# Nanobody replacements against an LCI fold protein

The target is an LCI fold domain-containing protein from Morganellaceae: MFKKLLMVGAMAAGVFMSSNAMALNKCQNDNVPRNIGGNLYEMYIVNPTDNFANTFERFGIKWYFKGKMGKCEFHTGRPAYQAYYQGRK

The starting nanobody, numbered sequentially along its chain: QVQLVESGGRLVQTGGSLRLSCAASGDLDDSYYAGWFRQAPGKEREFVAAINSDGRSTYYADSVAGRFTISRDNAKNTVALQMNSLKPEDTAIYYCAADDINYNPTGFAYWGQGTQVTVSS

The two are predicted to dock like this:
């Protein structure tokens, strides 16, 4: 007569629940230039799709794509995509 | 359809102050960022100031930096330009502009009709 003993070896489940379902990080929501030294400027571009031009001109500056920043949450709560650009004035 | 309507342009004396307002309406995405441009007679339209969608980041033309302040009220869907220490060279038609697309190779997609600012010596 064997009674099956249920061993509860690892019951650390309660701590993990919510952190993995976290909202996206906020977008850097700049869409305007910021000086980062000398004549060098940076700008974060937020787009509803993950499509970013290699270059474009805005504010009298030619902007060059430097990298995707991934998904983010816009200040209105909507998901979006973000990329980092630099340009010289 | 998006509509931008400027107001507040008038005659003021050199050294004076003036506040322009821009009311935005229509199908403008709440992610829009905005700016002010100006055009004096016989000159090309020039950039004045820009503000991001949540109002925390601003950018100014060198000619107005330290004298003009752009701001926005997203609850009222308005953008403002506070102009201090006005000079005769600030005389122009001032245009509000907005874009709800993250980048636009041609600049801002939407423009108001303009409001005249005249600064007397």
């Amino acid at each position: 007569m064997f009674k099956k003993l249920l061993m509860v070896g690892a019951m650390a489940a309660g701590v993990f629940m919510s952190s993995n379902a976290m909202a996206l990080n906020k977008c850097q929501n700049d869409n305007v230039p910021r000086n980062i030294g000398g004549n060098l400027y940076e700008m974060y571009i937020v787009n509803p799709t993950d499509n970013f031009a290699n270059t474009f001109e805005r504010f009298g500056i030619k902007w060059y794509f430097k990298g995707k920043m991934g998904k983010c949450e816009f200040h209105t709560g909507r998901p979006a995509y973000q990329a980092y650009y630099q340009g010289r004035k | 359809q998006v509509q931008l309507v400027e107001s507040g342009g008038r005659l003021v004396q050199t050294g004076g102050s003036l506040r322009l307002s821009c009311a935005a309406s229509g199908d403008l995405d709440d992610s829009y960022y905005a700016g002010w441009f100006r055009q004096a007679p016989g000159k090309e339209r020039e950039f004045v100031a820009a503000i991001n969608s949540d109002g925390r980041s601003t950018y100014y033309a060198d000619s107005v930096a330290g004298r003009f302040t752009i701001s926005r009220d997203n609850a009222k869907n308005t953008v403002a330009l506070q102009m201090n220490s006005l000079k005769p060279e600030d005389t122009a038609i001032y245009y509000c502009a907005a874009d709800d697309i993250n980048y636009n190779p041609t600049g801002f997609a939407y423009w108001g009709q303009g409001t005249q600012v005249t600064v007397s010596s």

Every structure and binding outcome here is a computed prediction, and none is measured.

## Trial 1: T58I+Y59N

Q: In the binder's CDR2, T58 grazes target V32 and P33, while Y59 rests against target P33, Y41 and F59. Is T58I+Y59N a favourable change for predicted binding?

A: No, it is strongly unfavourable. The variant has no reliable modelled placement, so its contacts cannot be read. Losing the aromatic ring is a plausible cause, but the replacements are not separated.

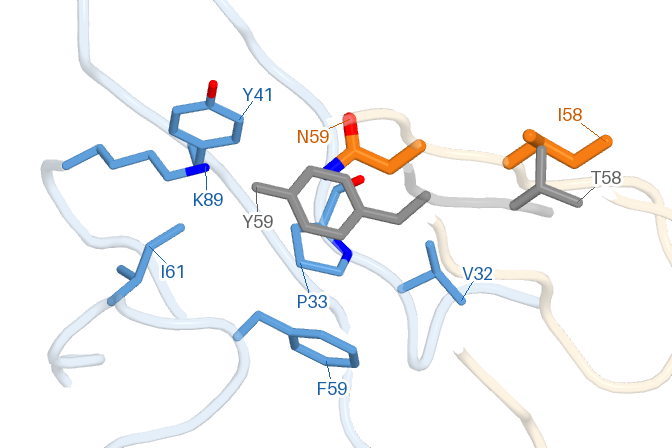
T58I+Y59N near target P33, Y41 and F59, with old side chains gray, new ones orange and target residues blue. Throughout, dashed lines are the polar contacts of just the one model drawn; only those that persist from model to model count as bonds in the text.

## Trial 2: Y32Q

Q: Binder Y32, in CDR1, makes no lasting target contact. Is the Y32Q variant predicted to bind more strongly?

A: No, it appears comparable. Q32 hydrogen-bonds with target N31 and the backbone of target V46, but binder D29 loses its salt bridge to target R78. Gains and losses may cancel, and the starting design remains the parent sequence.

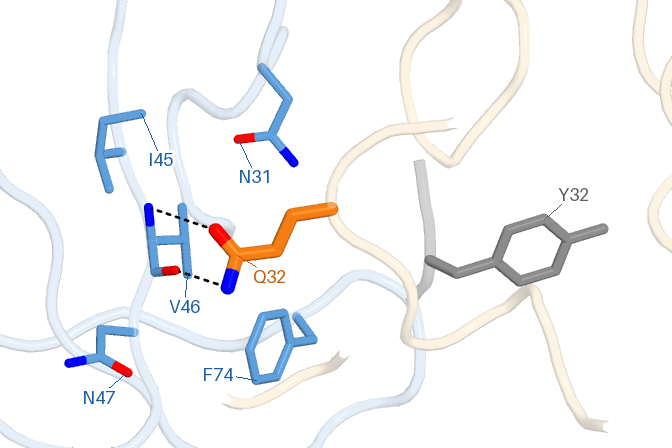
Y32Q near target N31, V46 and F74.

## Trial 3: D29Q+D30H

Q: In CDR1, D29 forms a salt bridge with target R78, and D30 touches target T76. Does predicted binding rise after D29Q+D30H?

A: No, it falls. Neither new residue holds a stable contact. Removing both negative charges near the target's arginine probably hurts, though the share of each is unknown.

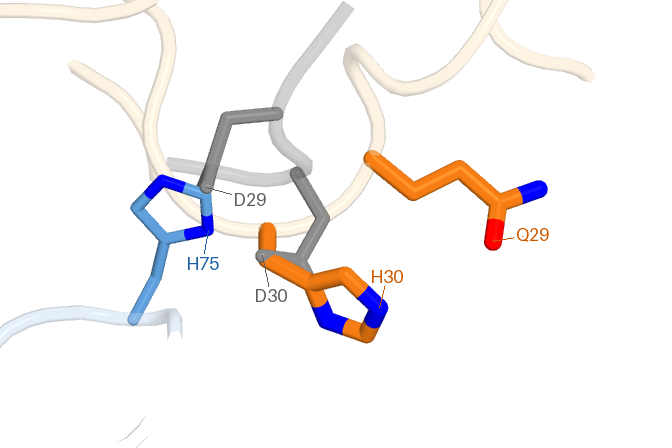
D29Q+D30H near target H75.

## Trial 4: Y103D+G107L

Q: In CDR3, Y103 lies against target I45 and A53, and G107 skims target R58. Would you expect Y103D+G107L to favour binding?

A: The prediction is neutral, so the parent sequence stays. D103 hydrogen-bonds to target T49, while L107 still only skims target R58. Binder I101 reaches target V46, but binder D54 comes near the like-charged target D30. These changes may offset one another.

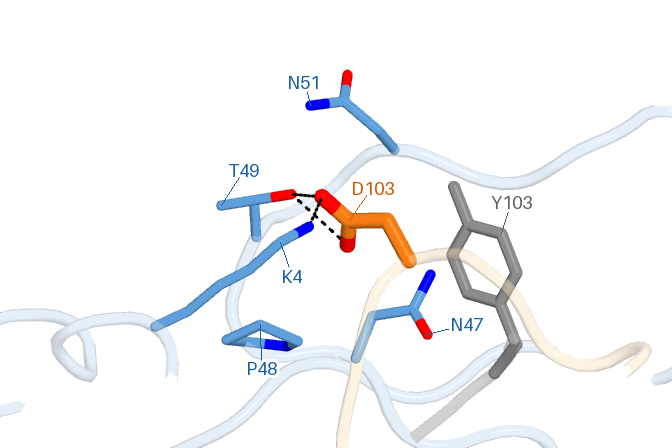
Y103D near target N47, P48 and T49.

## Trial 5: Y32Q+S53Y

Q: Binder Y32 has no lasting contact, while S53 in CDR2 hydrogen-bonds to target N29 and touches target F74. Is the Y32Q+S53Y variant predicted to bind more strongly?

A: Yes, much more strongly, and it becomes the parent sequence. Q32 sits against target N31 and F74 and hydrogen-bonds to the backbone of target V46. Y53 leans on target H75, which also bonds to the backbone of binder D29, although D29 loses its salt bridge.

Since Y32Q alone is neutral, the gain seems to need Y53, whose ring offers the histidine a broad surface. Whether Y53 would suffice without Q32 is untested.

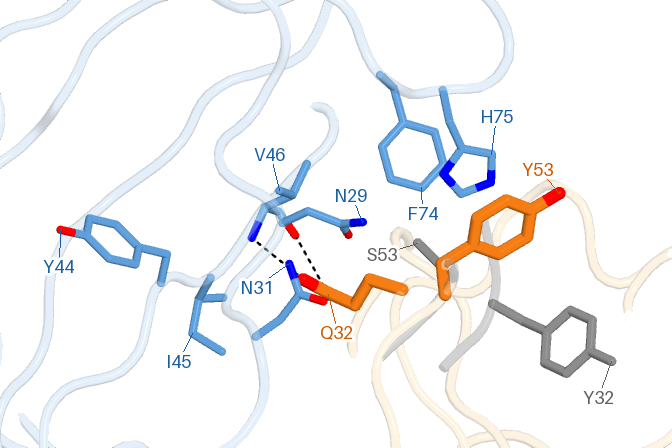
Y32Q+S53Y near target N31, V46, F74 and H75.

## Trial 6: Y59K

Q: Binder Y59 now touches target V32, P33, Y41 and F59 and hydrogen-bonds to target K89. Does modelled binding rise after Y59K?

A: No, it falls steeply. K59 keeps only the contact with target V32, and binder Q32, N52 and D54 lose hydrogen bonds. A flexible, charged chain is probably a poor substitute for a flat ring on this largely hydrophobic patch.

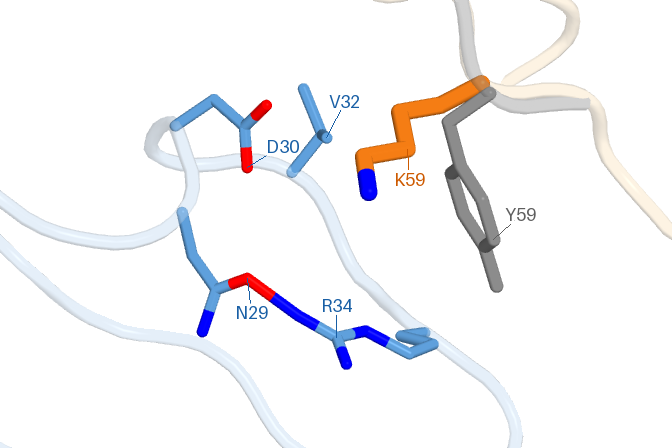
Y59K near target D30, V32 and R34.

## Trial 7: N52H

Q: Binder N52, in CDR2, hydrogen-bonds to the backbone of target N29. Is N52H a favourable change in the prediction?

A: No, it is very unfavourable. H52 keeps that bond, and binder D99 gains a salt bridge to target R58. However, binder Q32 loses its bond to target V46, and binder D54 its bond to target N29. The bulkier ring may push neighbouring contacts out of alignment.

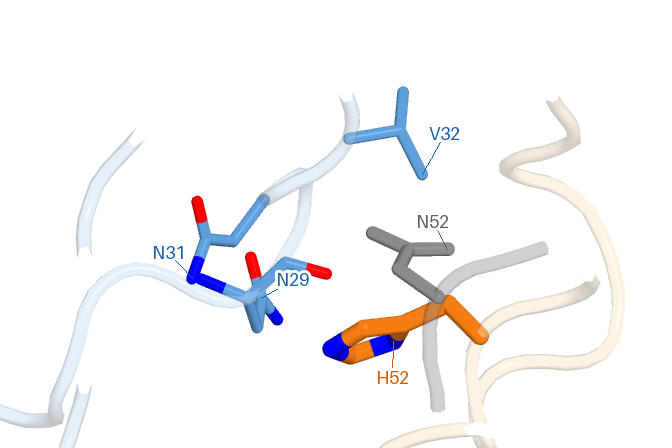
N52H near target N29, N31 and V32.

## Trial 8: Y103I

Q: In the current parent sequence, Y103 of CDR3 has no persistent target contact. Is the Y103I variant predicted to bind more strongly?

A: Yes, it appears to, and it becomes the parent sequence. I103 has no persistent contact either, so direct interactions do not explain the gain. Binder Q32 now nestles against target V46 and binder Y59 reaches target I61, perhaps through an indirect shift in fit.

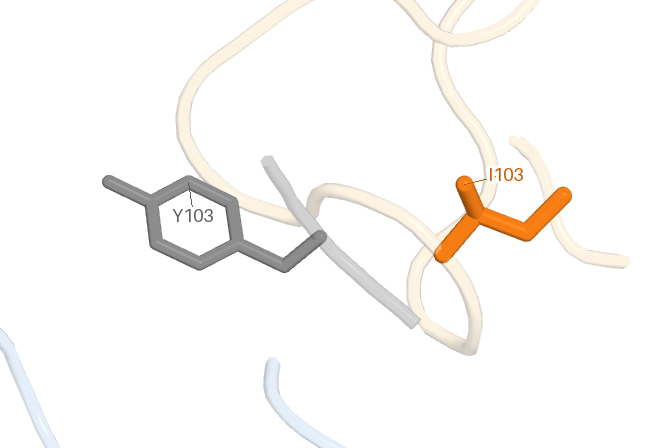
Y103I, with no target residue close enough to be drawn.

## Trial 9: N52P

Q: Binder N52 still bonds to the backbone of target N29. Does predicted binding rise after N52P?

A: No, it falls. P52 touches target V32, but proline cannot donate a hydrogen bond, and binder Y59 slips off target I61. Taken with N52H, this suggests that the position needs both a donor and a compact shape.

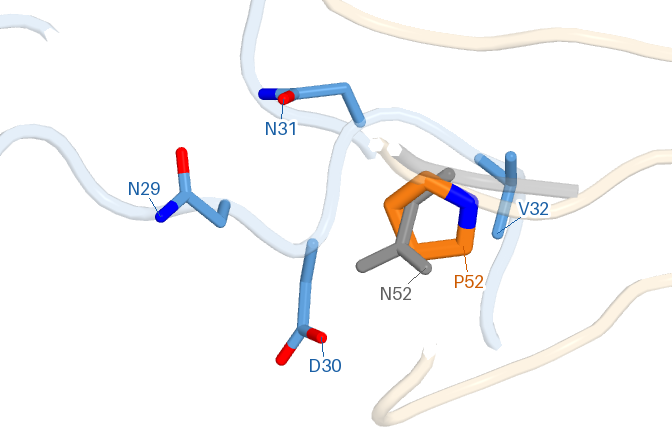
N52P near target N29 and V32.

## Trial 10: Y53N

Q: Binder Y53 leans on target H75. Could you say whether Y53N is expected to favour binding?

A: No, it is predicted to be unfavourable, even though N53 still touches target H75 and adds a hydrogen bond to it. The broad ring seems worth more here than a small polar group, consistent with the Y32Q+S53Y result.

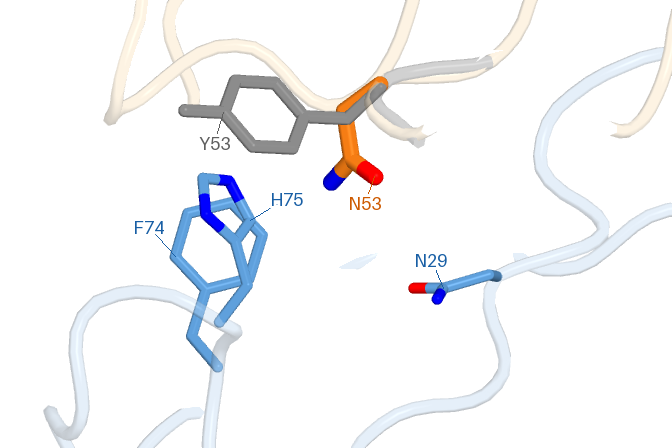
Y53N near target N29, F74 and H75.

## Trial 11: S57R+T106V

Q: In CDR2, S57 hydrogen-bonds to target D30. In CDR3, T106 touches target F56 and bonds through its backbone to target R58. Is the S57R+T106V variant predicted to bind more strongly?

A: No, it appears weaker. R57 forms a salt bridge with target D30 but also approaches the positive target R34. V106 keeps the contact with target F56 without the backbone bond. Charge repulsion, the lost bond or both could be responsible.

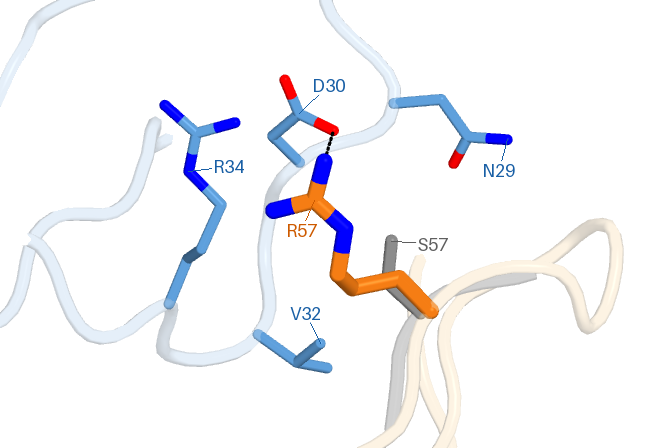
S57R near target D30 and R34.

## Trial 12: Y59T

Q: Binder Y59 spans target P33, Y41, F59 and I61. Does computed binding rise after Y59T?

A: No, it drops sharply. T59 retains only target P33, and binder A50 loses target V32. Threonine has a hydroxyl too, but apparently lacks the reach and surface to cover this patch.

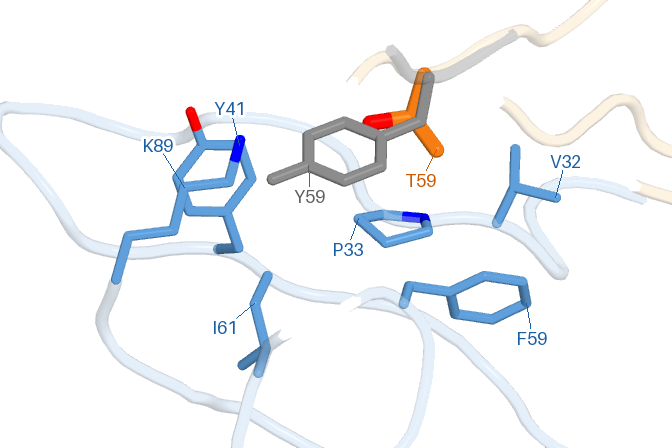
Y59T near target P33, Y41, F59 and I61.

## Trial 13: Y33M

Q: Binder Y33, in CDR1, lies against target N31 and F59. Is Y33M a favourable change for modelled binding?

A: No, it is unfavourable. M33 touches target V32, R58 and F59 but leaves target N31. Binder A50, Y59 and F108 also lose contacts, suggesting that tyrosine helps seat the surrounding interface in a way methionine does not.

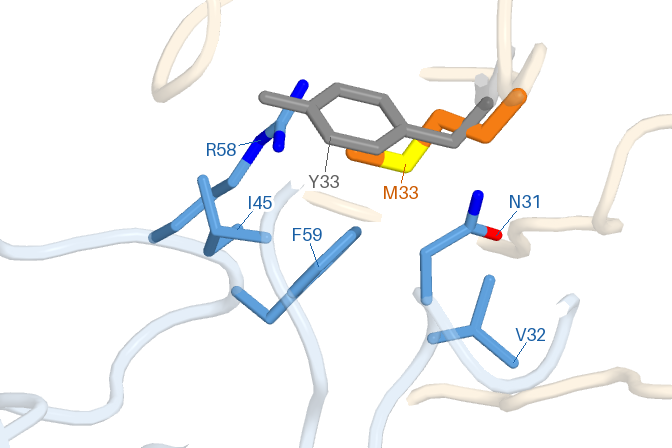
Y33M near target N31, V32, R58 and F59.

## Trial 14: D29W+P105A

Q: The backbone of binder D29 bonds to target H75, and P105 in CDR3 touches target N47. Is the D29W+P105A variant predicted to bind more strongly?

A: No, it appears far weaker. W29 keeps the bond and lies against target H75, while A105 bonds through its backbone to target R58. Binder Q32, A50 and D54 lose contacts, however. Added bulk in CDR1 or a looser CDR3 might disturb the fit, and this trial cannot tell them apart.

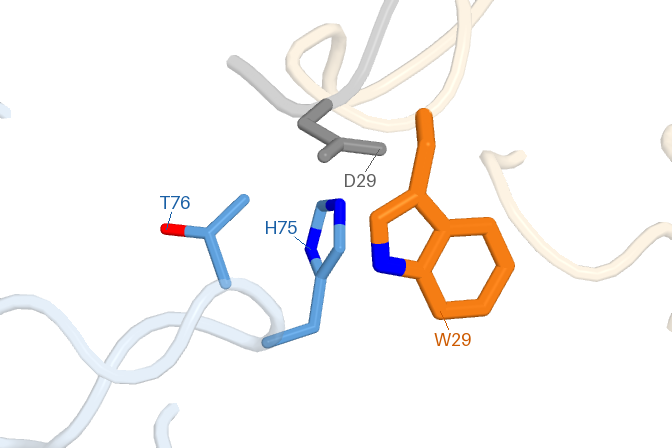
D29W near target H75 and T76.

## Trial 15: Y33N+I51V

Q: Binder Y33 touches target N31 and F59, while I51 in CDR2 only brushes target V32. Does predicted binding rise after Y33N+I51V?

A: No, it falls. N33 bonds to the backbone of target N31 but leaves target F59, and binder Q32 loses its bond to target V46. V51 brushes target V32 as before. That makes the loss of tyrosine the likelier cause, though it is not isolated.

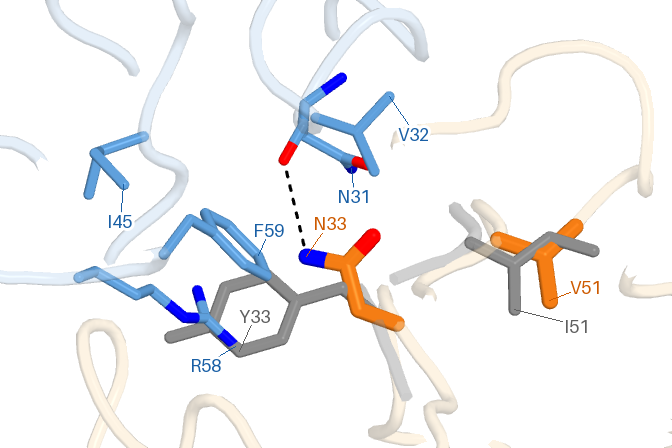
Y33N+I51V near target N31, V32 and F59.

## Trial 16: Y33F+I101V

Q: Binder Y33 contacts target N31 and F59, and I101 in CDR3 contacts target V46 and F74. Would Y33F+I101V be expected to favour binding?

A: No, the prediction is unfavourable. F33 touches target R58 and F59 but not N31, and the shorter V101 keeps target F74 but misses V46. Either the missing hydroxyl or the reduced hydrophobic reach could matter.

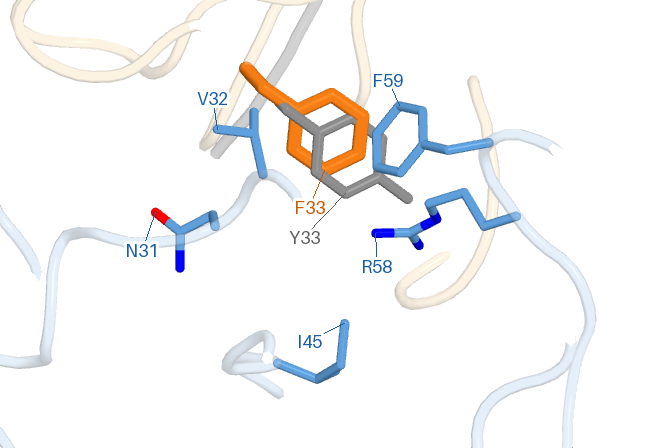
Y33F near target N31, R58 and F59.

## Trial 17: Y59G+T106L

Q: Binder Y59 covers target P33, Y41, F59 and I61, while T106 touches target F56 and bonds through its backbone to target R58. Is the Y59G+T106L variant predicted to bind more strongly?

A: No, it appears much weaker. G59 hardly reaches target V32 and P33, whereas L106 keeps the old contacts and adds target I45. Given the results for Y59K and Y59T, the missing ring is the probable cause.

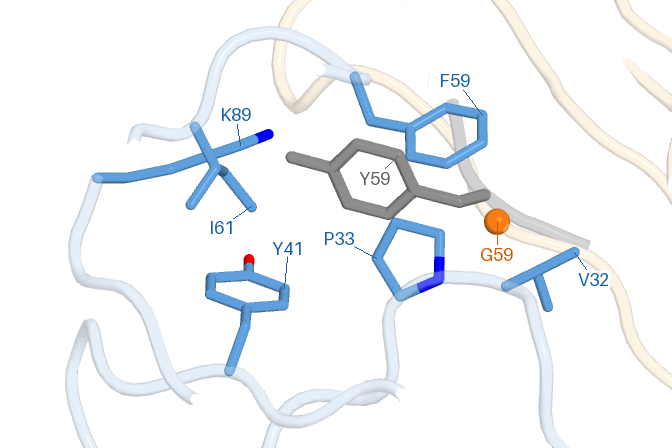
Y59G near target P33, Y41, F59 and I61.

## What the target wants from a binder

The best design carries Y32Q+S53Y+Y103I. It has a confidently modelled interface and is predicted to bind far better than the starting nanobody.

Its sequence is: QVQLVESGGRLVQTGGSLRLSCAASGDLDDSQYAGWFRQAPGKEREFVAAINYDGRSTYYADSVAGRFTISRDNAKNTVALQMNSLKPEDTAIYYCAADDININPTGFAYWGQGTQVTVSS

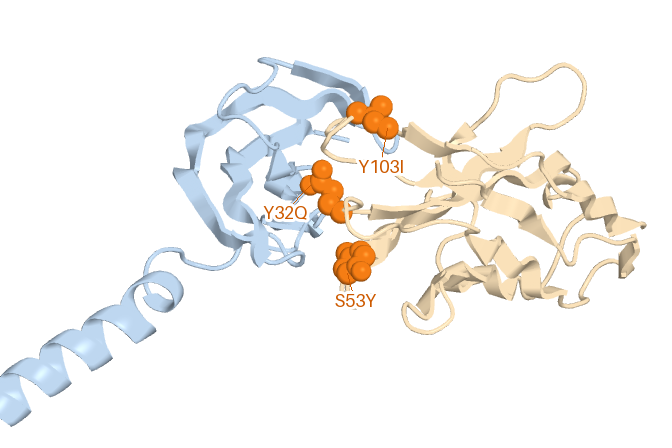
The final complex, with the target pale blue, the binder pale orange and the side chains of Y32Q+S53Y+Y103I as orange spheres.

The predictions favour tyrosine at three binder positions. Y59 covers the target patch of P33, Y41, F59 and I61, and every variant lacking it fares far worse. Y53 lies against target H75, and Y33 spans target N31 and F59. Other aromatic residues are untested at 53 and 59.

Around these rings, the predictions favour compact polar side chains: binder N52 and D54 bonding to target N29, and binder S57 to target D30. Binder Q32 reaches the backbone of target V46, although its benefit is seen only together with Y53. In the final model, acidic binder residues D30 and D62 pair with target R78 and K89.

In CDR3, I101 and F108 provide hydrophobic contact, the former with target V46 and F74 and the latter with target R58 and F59. Isoleucine is favoured over tyrosine at binder position 103, apparently indirectly.

The predictions argue against giving up those tyrosines, placing histidine or proline at binder position 52, or removing both CDR1 acids at 29 and 30. They also discourage judging a replacement by a new hydrogen bond or salt bridge alone, since several variants gain one and still come out weaker.